Designing a minibinder against cobalt-factor II C(20)-methyltransferase

A methionine, its greasy side chain set among largely charged neighbours, marks the middle of this site on cobalt-factor II C(20)-methyltransferase from Enterococcus. All structures and shifts in binding described here are computed predictions, untested by experiment.

Target sequence: MTKFYGVGTGPGASDLLTIRGREVLQMVDCLYTPEPKKAGKSLALQIVTPYLKEDQMIKQRHFPMVNNWEEKRNAWDKVAEEIISDVKSGLNVAFITLGDPMVYSTYSYLLERMTEQIETETVPGISSFCQISNELQIPLVIDEESYAVLPATADEEILRIALKNISTVILMKVSIALPKIVKLLTELDLLEQTILVSDSSMSSEKIMIGLNELDEQDSLSYFSTMIVYKNRTLKGS

Starting minibinder, 83 residues: DDEEEEEYIAKAMFRLLEKAQDKDEDAEVVIIYQFTIDGKKIIFIVETDDEEIHKKMQELFLAFRKAKRRRRRREEEDDDDDD

Folding the sequences together gives this model.
């Protein structure tokens, strides 16, 4: 009867957590969260803190951000075994992740290790690019348009093909590869058709519409997303 | 009284926390326990790679929660006989 729950916490604002996500968080016996990047709480934990039980057990676990797949796999295996043990001992367990659990989240690696061993349920969350388009009131796509979501670390030729051919291109985590992205946008004459949002829906949110003033040497939040709107008018004139 | 069980368990958790702090300085495994006693919020951060300390701390915490739930259930039944 006990389950493991993957819970998408949404893009940053606590009130963008789903009702189902809140209900799960208030029910579980144990909460797994990523280790914070700096001292304090992870962003996902900060988002859900208003909704946690009064008496709560929170397990912070490290998920390496390295290129070594063996090291990543070993870390996920250890956490998955711990979660499986907790569920089999009679605990309901949640793992929280920013945005949606099925969009560029480590959650999928945990889930694949569990689905044949314990009961699992996944609760969706609002992806950052959905929040951004809603906040700006500029649709991602209409009519026959298509859009692409790509990590900024994707191969340059794949990025170029998408930027040339797709109506709306979303680039995730651009801080990791900012010089490459600015170079591509400059070459394709797309700087003025691009919106950069950092920390969407959070108090630290910053929005830049048109990137001519962006210094590629600038330090950006890790949670920085670009949306290239080829078919929209971005400036109020 | 009913609060004595919760307090006894919390004291056992505190003593176990002190053992964890004496042994490890660069622990990789971290578990945070947040709980309330007499309206006061308490946060224990257990940083140790000692698996037996984590196992015992979790057992104590779950026992604390069970004791608290039993006390609150009794308080509700005493107040709501006319349901």
């Amino acid at each position: 009867m006990t389950k493991f729950y993957g819970v998408g916490t949404g893009p940053g604002a606590s009130d963008l957590l789903t009702i189902r996500g809140r209900e799960v968080l208030q029910m579980v016996d144990c909460l797994y969260t990523p280790e914070p990047k700096k001292a304090g709480k992870s962003l996902a934990l900060q988002i859900v803190t208003p909704y946690l039980k009064e008496d709560q057990m929170i397990k912070q676990r490290h998920f390496p951000m390295v290129n070594n797949w063996e090291e990543k796999r070993n870390a996920w295996d250890k956490v998955a075994e711990e979660i499986i043990s907790d569920v089999k001992s009679g605990l309901n367990v949640a793992f929280i992740t920013l945005g949606d659990p099925m969009v560029y989240s480590t959650y999928s690696y945990l889930l694949e290790r569990m689905t044949e061993q314990i009961e699992t349920e996944t609760v969706p969350g609002i992806s950052s690019f959905c929040q951004i388009s809603n906040e700006l009131q500029i649709p991602l796509v209409i009519d026959e348009e298509s859009y692409a979501v790509l990590p900024a670390t994707a191969d340059e030729e794949i990025l170029r093909i998408a930027l040339k051919n797709i109506s709306t291109v979303i680039l995730m985590k651009v801080s990791i590869a900012l010089p490459k992205i600015v170079k591509l946008l400059t070459e394709l004459d797309l700087l003025e058709q691009t919106i950069l949002v950092s920390d969407s829906s959070m108090s630290s949110e910053k929005i830049m519409i048109g990137l001519n003033e962006l210094d590629e040497q600038d330090s950006l939040s890790y949670f920085s997303t670009m949306i290239v709107y080829k078919n929209r008018t971005l400036k109020g004139s | 009284d009913d609060e004595e069980e919760e307090e006894y368990i919390a004291k056992a958790m505190f003593r176990l926390l002190e053992k964890a702090q004496d042994k490890d300085e660069d622990a990789e495994v971290v578990i945070i326990y947040q709980f309330t006693i007499d309206g006061k919020k308490i946060i224990f951060i257990v940083e140790t790679d000692d698996e037996e300390i984590h196992k015992k701390m979790q057992e104590l915490f779950l026992a604390f929660r069970k004791a608290k739930r039993r006390r609150r259930r009794r308080e509700e039944e005493d107040d709501d006989d006319d349901d």

That methionine, Met57, lies on a target strand that pairs with the binder's first strand. The binder's second helix rests alongside, reaching the target's acidic Asp29, Glu54 and Asp55. Each design is made from the best so far, called the parent.

1. What does V30L/K68D/R72H do? Binder Val30 makes backbone hydrogen bonds to target Gln60 and Arg61, while on the helix Lys68 forms salt bridges with target Glu54 and Asp55, and Arg72 with Glu54. The modelled interface deteriorates, and the parent stays. Leu30 still pairs with Gln60, but Asp68 and His72 find no lasting partner. Removing positive charge beside an acidic loop is a plausible cause.

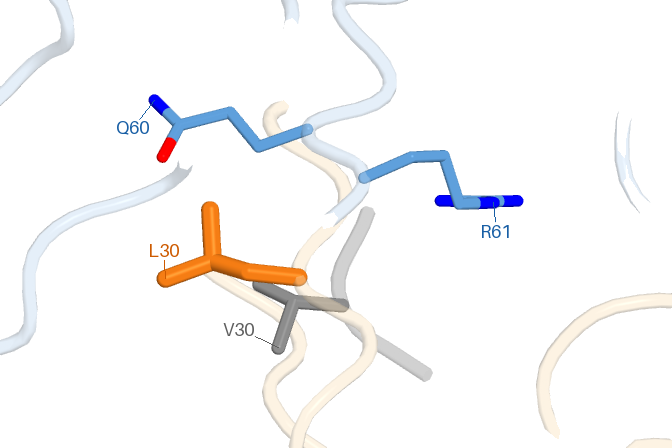
V30L beside target Gln60 and Arg61, with the old side chain gray, the new one orange and target residues blue. Only one of the repeated predictions is pictured each time, with dashes for its possible hydrogen bonds; the description keeps to bonds found in a majority of the models.

2. How does T36N/F64Y fare, when the binder's strand residue Thr36 hydrogen-bonds to target Glu54 and Asp55, and its helix residue Phe64 grazes Asp55? The modelled interface deteriorates sharply, so the design is dropped. No reliable binding arrangement emerges, leaving no contacts to explain why.

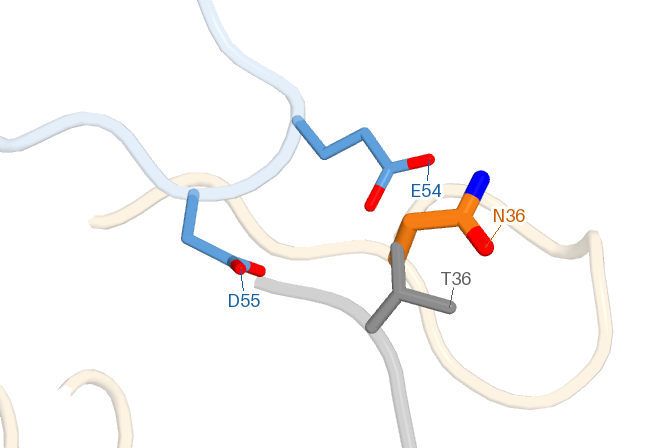
T36N beside target Glu54 and Asp55.

3. What if T36N comes in other company, as E28D/V30T/T36N? Binder Glu28, in a loop, has no stable partner; Val30 bonds to target Gln60 and Arg61, and Thr36 to Glu54 and Asp55. The modelled interface improves, making this the parent. Asp28 forms a salt bridge with target Lys37, Thr30 preserves the backbone bonds, and Asn36 stays against Glu54. The added charge pair may help, and asparagine at 36 is evidently acceptable here.

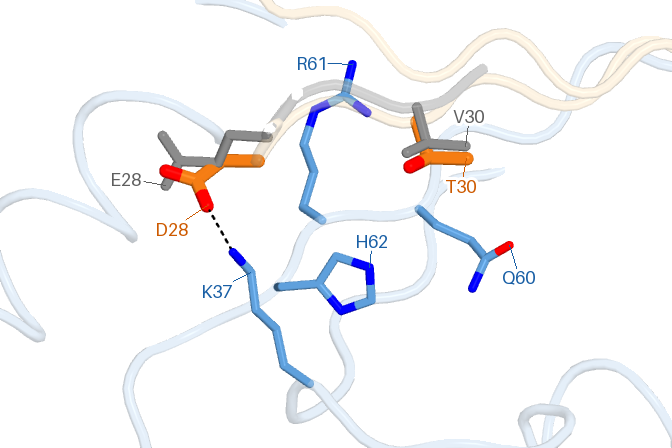
V30T and E28D with target Lys37, Gln60, Arg61 and His62.

4. What follows from the more hydrophobic Q34I/Q58F/K68Y? Binder Gln34 pairs with target Gln56, binder Gln58 touches target Met57 and hydrogen-bonds to Lys59, and Lys68 bridges the acidic loop. A large deterioration of the modelled interface leaves the parent standing. The binder cannot be placed with confidence, perhaps because this polar surface needs the hydrogen bonds and charge just removed.

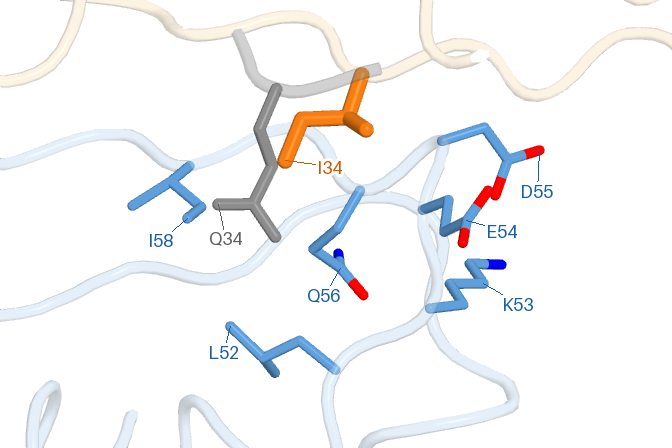
Q34I near target Glu54, Asp55, Gln56 and Ile58.

5. Where does T30V/I32L/F61Q lead? Binder Thr30 and Ile32 pair with target Gln60 and Ile58, and the helix's Phe61 covers target Asp55, Gln56 and Met57. The modelled interface deteriorates badly, and nothing is kept. No dependable pose is found. Since the starting design accommodates Val30, suspicion falls on the lost ring or the reshaped side chain at 32.

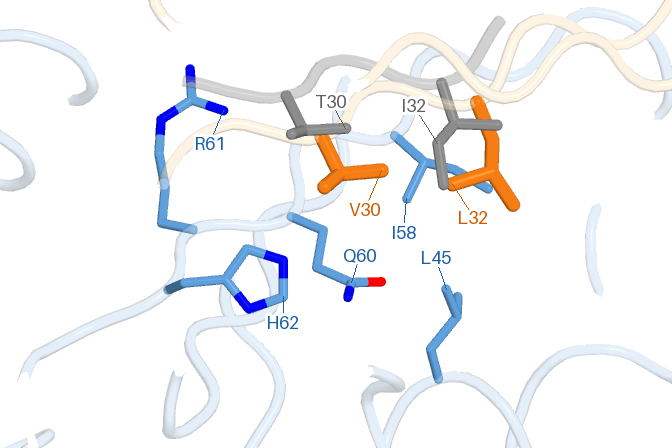
T30V and I32L near target Ile58, Gln60 and Arg61.

6. What about V29Y/I31T/Y33F, all on one face of the binder's strand? Val29 brushes target Arg61, Ile31 rests on Lys59, and Tyr33 on Met57. Here the modelled interface improves, and all three mutations carry forward. Tyr29 lies against Arg61, Thr31 hydrogen-bonds to it, Phe33 stays on Met57, and binder Gln58 gains a bond to target Asp86. An aromatic ring and a hydroxyl both suit arginine, which may explain the gain.

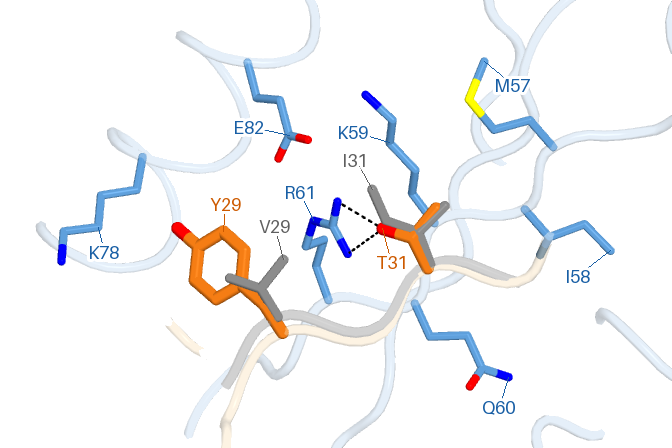
I31T and V29Y near target Lys59, Arg61, Lys78 and Glu82.

7. Which way does Y29T/F33W/K68Y go, with binder Tyr29 on target Arg61, Phe33 on Met57, and Lys68 at Glu54 and Asp55? The modelled interface deteriorates greatly, and the parent remains. Thr29 and Trp33 keep their partners, but Tyr68 disengages and binder Asn36 loses its hydrogen bonds to the acidic loop. A new salt bridge from binder Arg69 to Asp55 apparently cannot compensate.

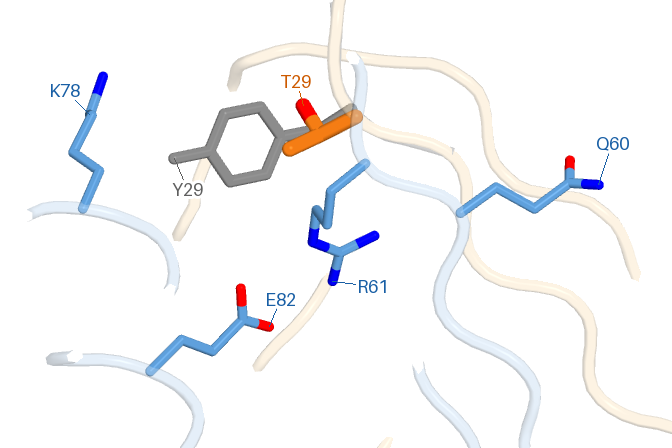
Y29T with target Gln60, Arg61, Lys78 and Glu82.

8. Does Q34R/E51P make a difference? Binder Gln34 pairs with target Gln56 through its backbone, while Glu51, in the binder's helix, has no regular contact. The modelled interface is essentially unchanged, so the parent stays. Arg34 keeps the pairing and adds contacts with target Asp55 and Ile58; Pro51 remains unengaged. Losses elsewhere, including binder Ile32's contact with target Gln60, may offset the additions.

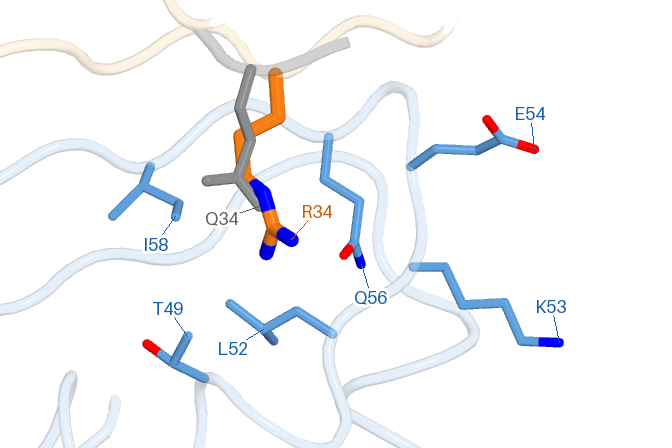
Q34R near target Glu54, Gln56 and Ile58.

9. What should we expect of Y29Q/I32M/F61N? Binder Tyr29 leans on target Arg61, Ile32 meets Ile58 and Gln60, and binder Phe61 spans target Asp55 to Met57. The modelled interface deteriorates steeply, and the design is discarded. Gln29 still reaches Arg61 and Met32 still pairs with Ile58, but Asn61 only skims Met57. A small amide probably cannot replace the ring's broad surface.

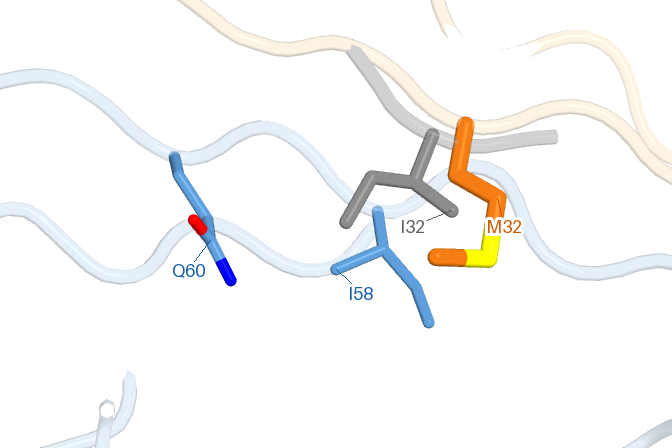
I32M beside target Ile58 and Gln60.

10. And T30D/F61I/R65Q? Binder Thr30 bonds to target Gln60 and Arg61, binder Phe61 covers target Asp55 to Met57, and the helix's Arg65 forms a salt bridge with target Asp29. The modelled interface deteriorates severely; the parent stands. Asp30 adds a hydrogen bond to Gln60, yet Ile61 reaches only Met57 and Gln65 loses the bridge. The helix's diminished contact seems the likeliest cost.

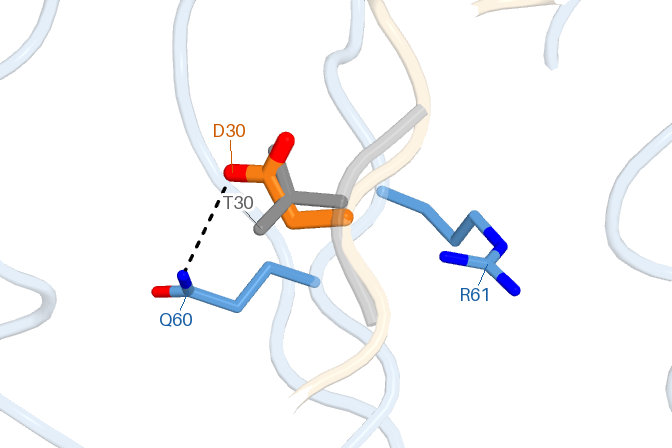
T30D beside target Gln60 and Arg61.

11. How does the site receive A27W/T31W/R65N? The binder's loop residue Ala27 grazes target Lys38, Thr31 hydrogen-bonds to target Arg61, and Arg65 bridges to target Asp29. The modelled interface deteriorates by a wide margin, so none is kept. Trp27 merely brushes target Lys37 and His62, Trp31 lies on Lys59, and Asn65 on Leu91. Swapping specific polar bonds for simple packing appears a poor trade.

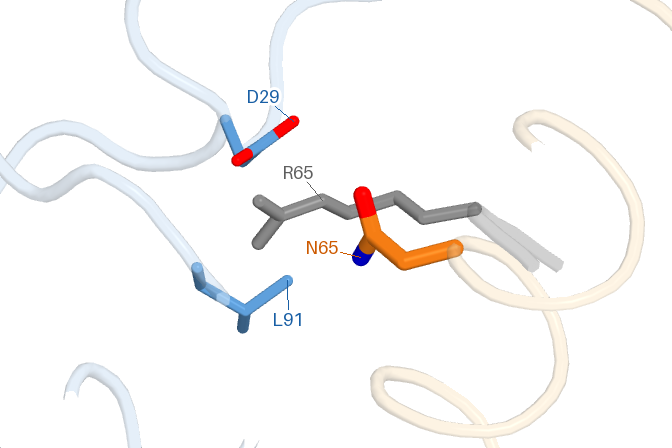
R65N with target Asp29 and Leu91, the old binder laid onto the new pose.

12. What comes of Y29F/F64Y/R65S, given that binder Tyr29 touches target Arg61, Phe64 just reaches Asp55, and Arg65 holds target Asp29? The modelled interface deteriorates, and the parent is retained. Phe29 contacts target Arg61 and Lys78, and Tyr64 remains marginal, but Ser65 has no steady partner. Losing the arginine's reach and charge is the most likely explanation.

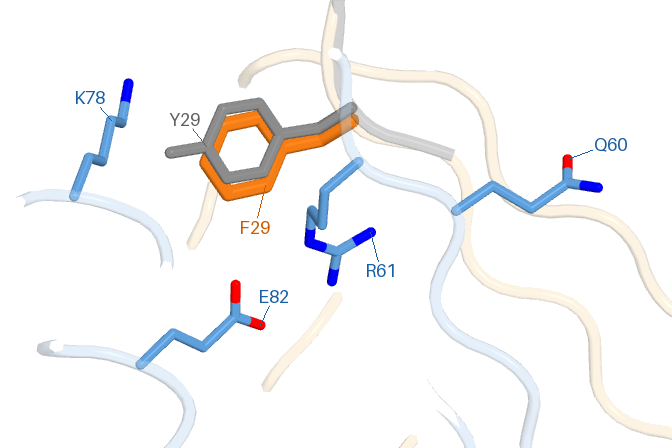
Y29F with target Gln60, Arg61, Lys78 and Glu82.

13. What happens with Q34R/F35M, where binder Gln34 pairs with target Gln56 and Phe35 rests against Asp55? The modelled interface improves, and this becomes the parent. Arg34 keeps the pairing, Met35 lightly touches target Glu54 and Asp55, and binder Phe64 settles onto Asp55, while Asn36 and Arg65 lose hydrogen bonds. These contacts do not readily explain the gain. Design 8 hints that Q34R is insufficient alone, though E51P clouds that comparison.

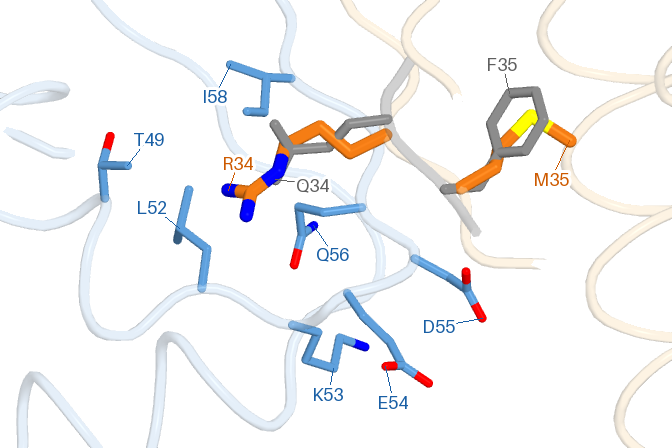
Q34R and F35M near target Glu54, Asp55, Gln56 and Ile58.

14. How does the strand respond to T30Q/R34E/M35K? Binder Thr30 and Arg34 pair with target Gln60 and Gln56, and Met35 skims the acidic loop. The modelled interface deteriorates heavily, and the parent stays. With no trustworthy pose, we can only speculate that Glu34 is repelled by the target's acids, or that losing the beta-branched threonine unsettles the strand.

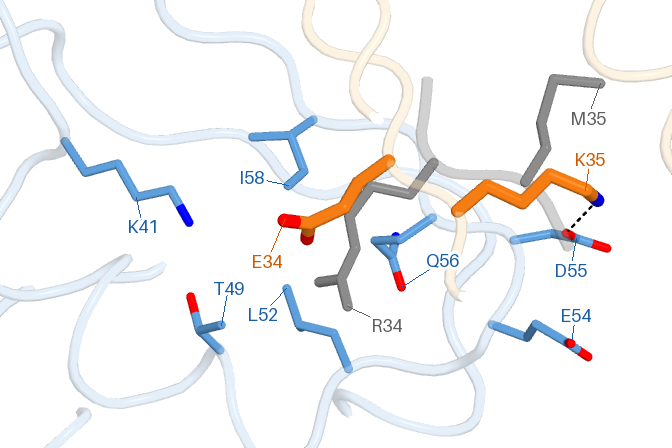
R34E and M35K near target Glu54, Asp55, Gln56 and Ile58.

15. What is the effect of D28E/I32A/L62H? Binder Asp28 now pairs with target His62, Ile32 pairs with target Ile58, and the helix's Leu62 meets target Leu91. The modelled interface deteriorates sharply, and the design is set aside. Glu28 and Ala32 keep their backbone bonds, and Glu28 bridges to target Lys37, but the new histidine leaves Leu91. Lost hydrophobic bulk at 32 or 62 may be responsible.

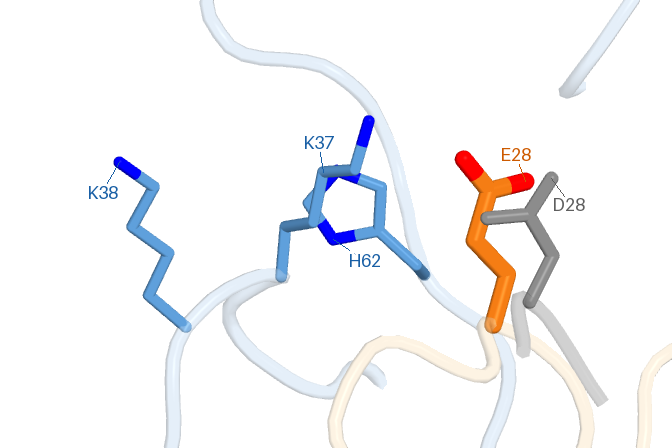
D28E with target Lys37, Lys38 and His62.

16. What does E25P/R34S/M35L bring? The binder's loop residue Glu25 brushes target Lys38, Arg34 pairs with Gln56, and Met35 grazes Glu54 and Asp55. The modelled interface holds about level, and the parent is kept. Pro25 has no lasting contact, while Ser34 and Leu35 repeat their predecessors' contacts, suggesting that position 34 works mainly through its backbone.

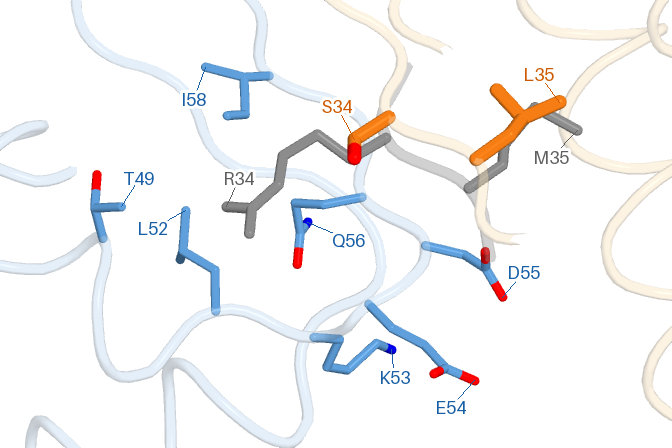
R34S and M35L near target Glu54, Asp55 and Gln56.

The best overall is design 13, whose modelled interface is confidently predicted and greatly improved over the start. It carries E28D/V29Y/V30T/I31T/Y33F/Q34R/F35M/T36N.

Final sequence: DDEEEEEYIAKAMFRLLEKAQDKDEDADYTTIFRMNIDGKKIIFIVETDDEEIHKKMQELFLAFRKAKRRRRRREEEDDDDDD

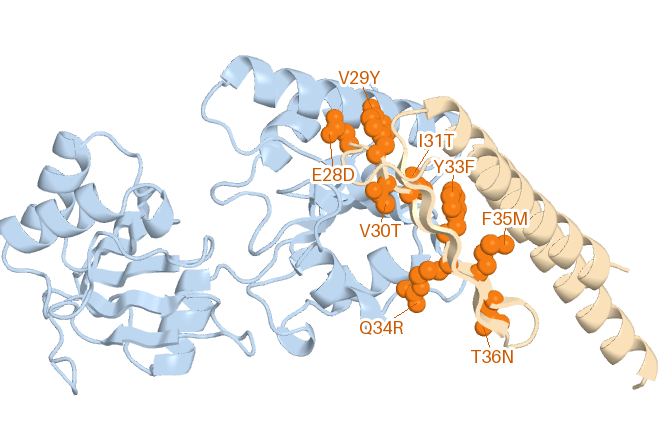
The final complex, target pale blue and binder pale orange, with side chains that differ from the start as orange spheres.

What, then, does this target want? The predictions favor a binder whose backbone at 28, 30, 32 and 34 pairs with target His62, Gln60, Ile58 and Gln56. Along that stretch they favor beta-branched residues at 30 and 32, an aromatic at 29 and a small hydroxyl at 31 facing target Arg61, and phenylalanine at 33 against Met57. Binder positions 34 and 35 allow more variety.

On the helix, they favor Gln58 for hydrogen bonds to target Lys59 and Asp86, Phe61 across target Asp55 to Met57, Leu62 against target Leu91, and the long, positive Arg65 and Lys68 for target Asp29, Glu54 and Asp55. Because the mutations come in groups, each position's role is an inference. Still, every design that replaces one of these helix residues fares worse, so the predictions argue against giving up that hydrophobic cover or the positive charges facing the target's acids.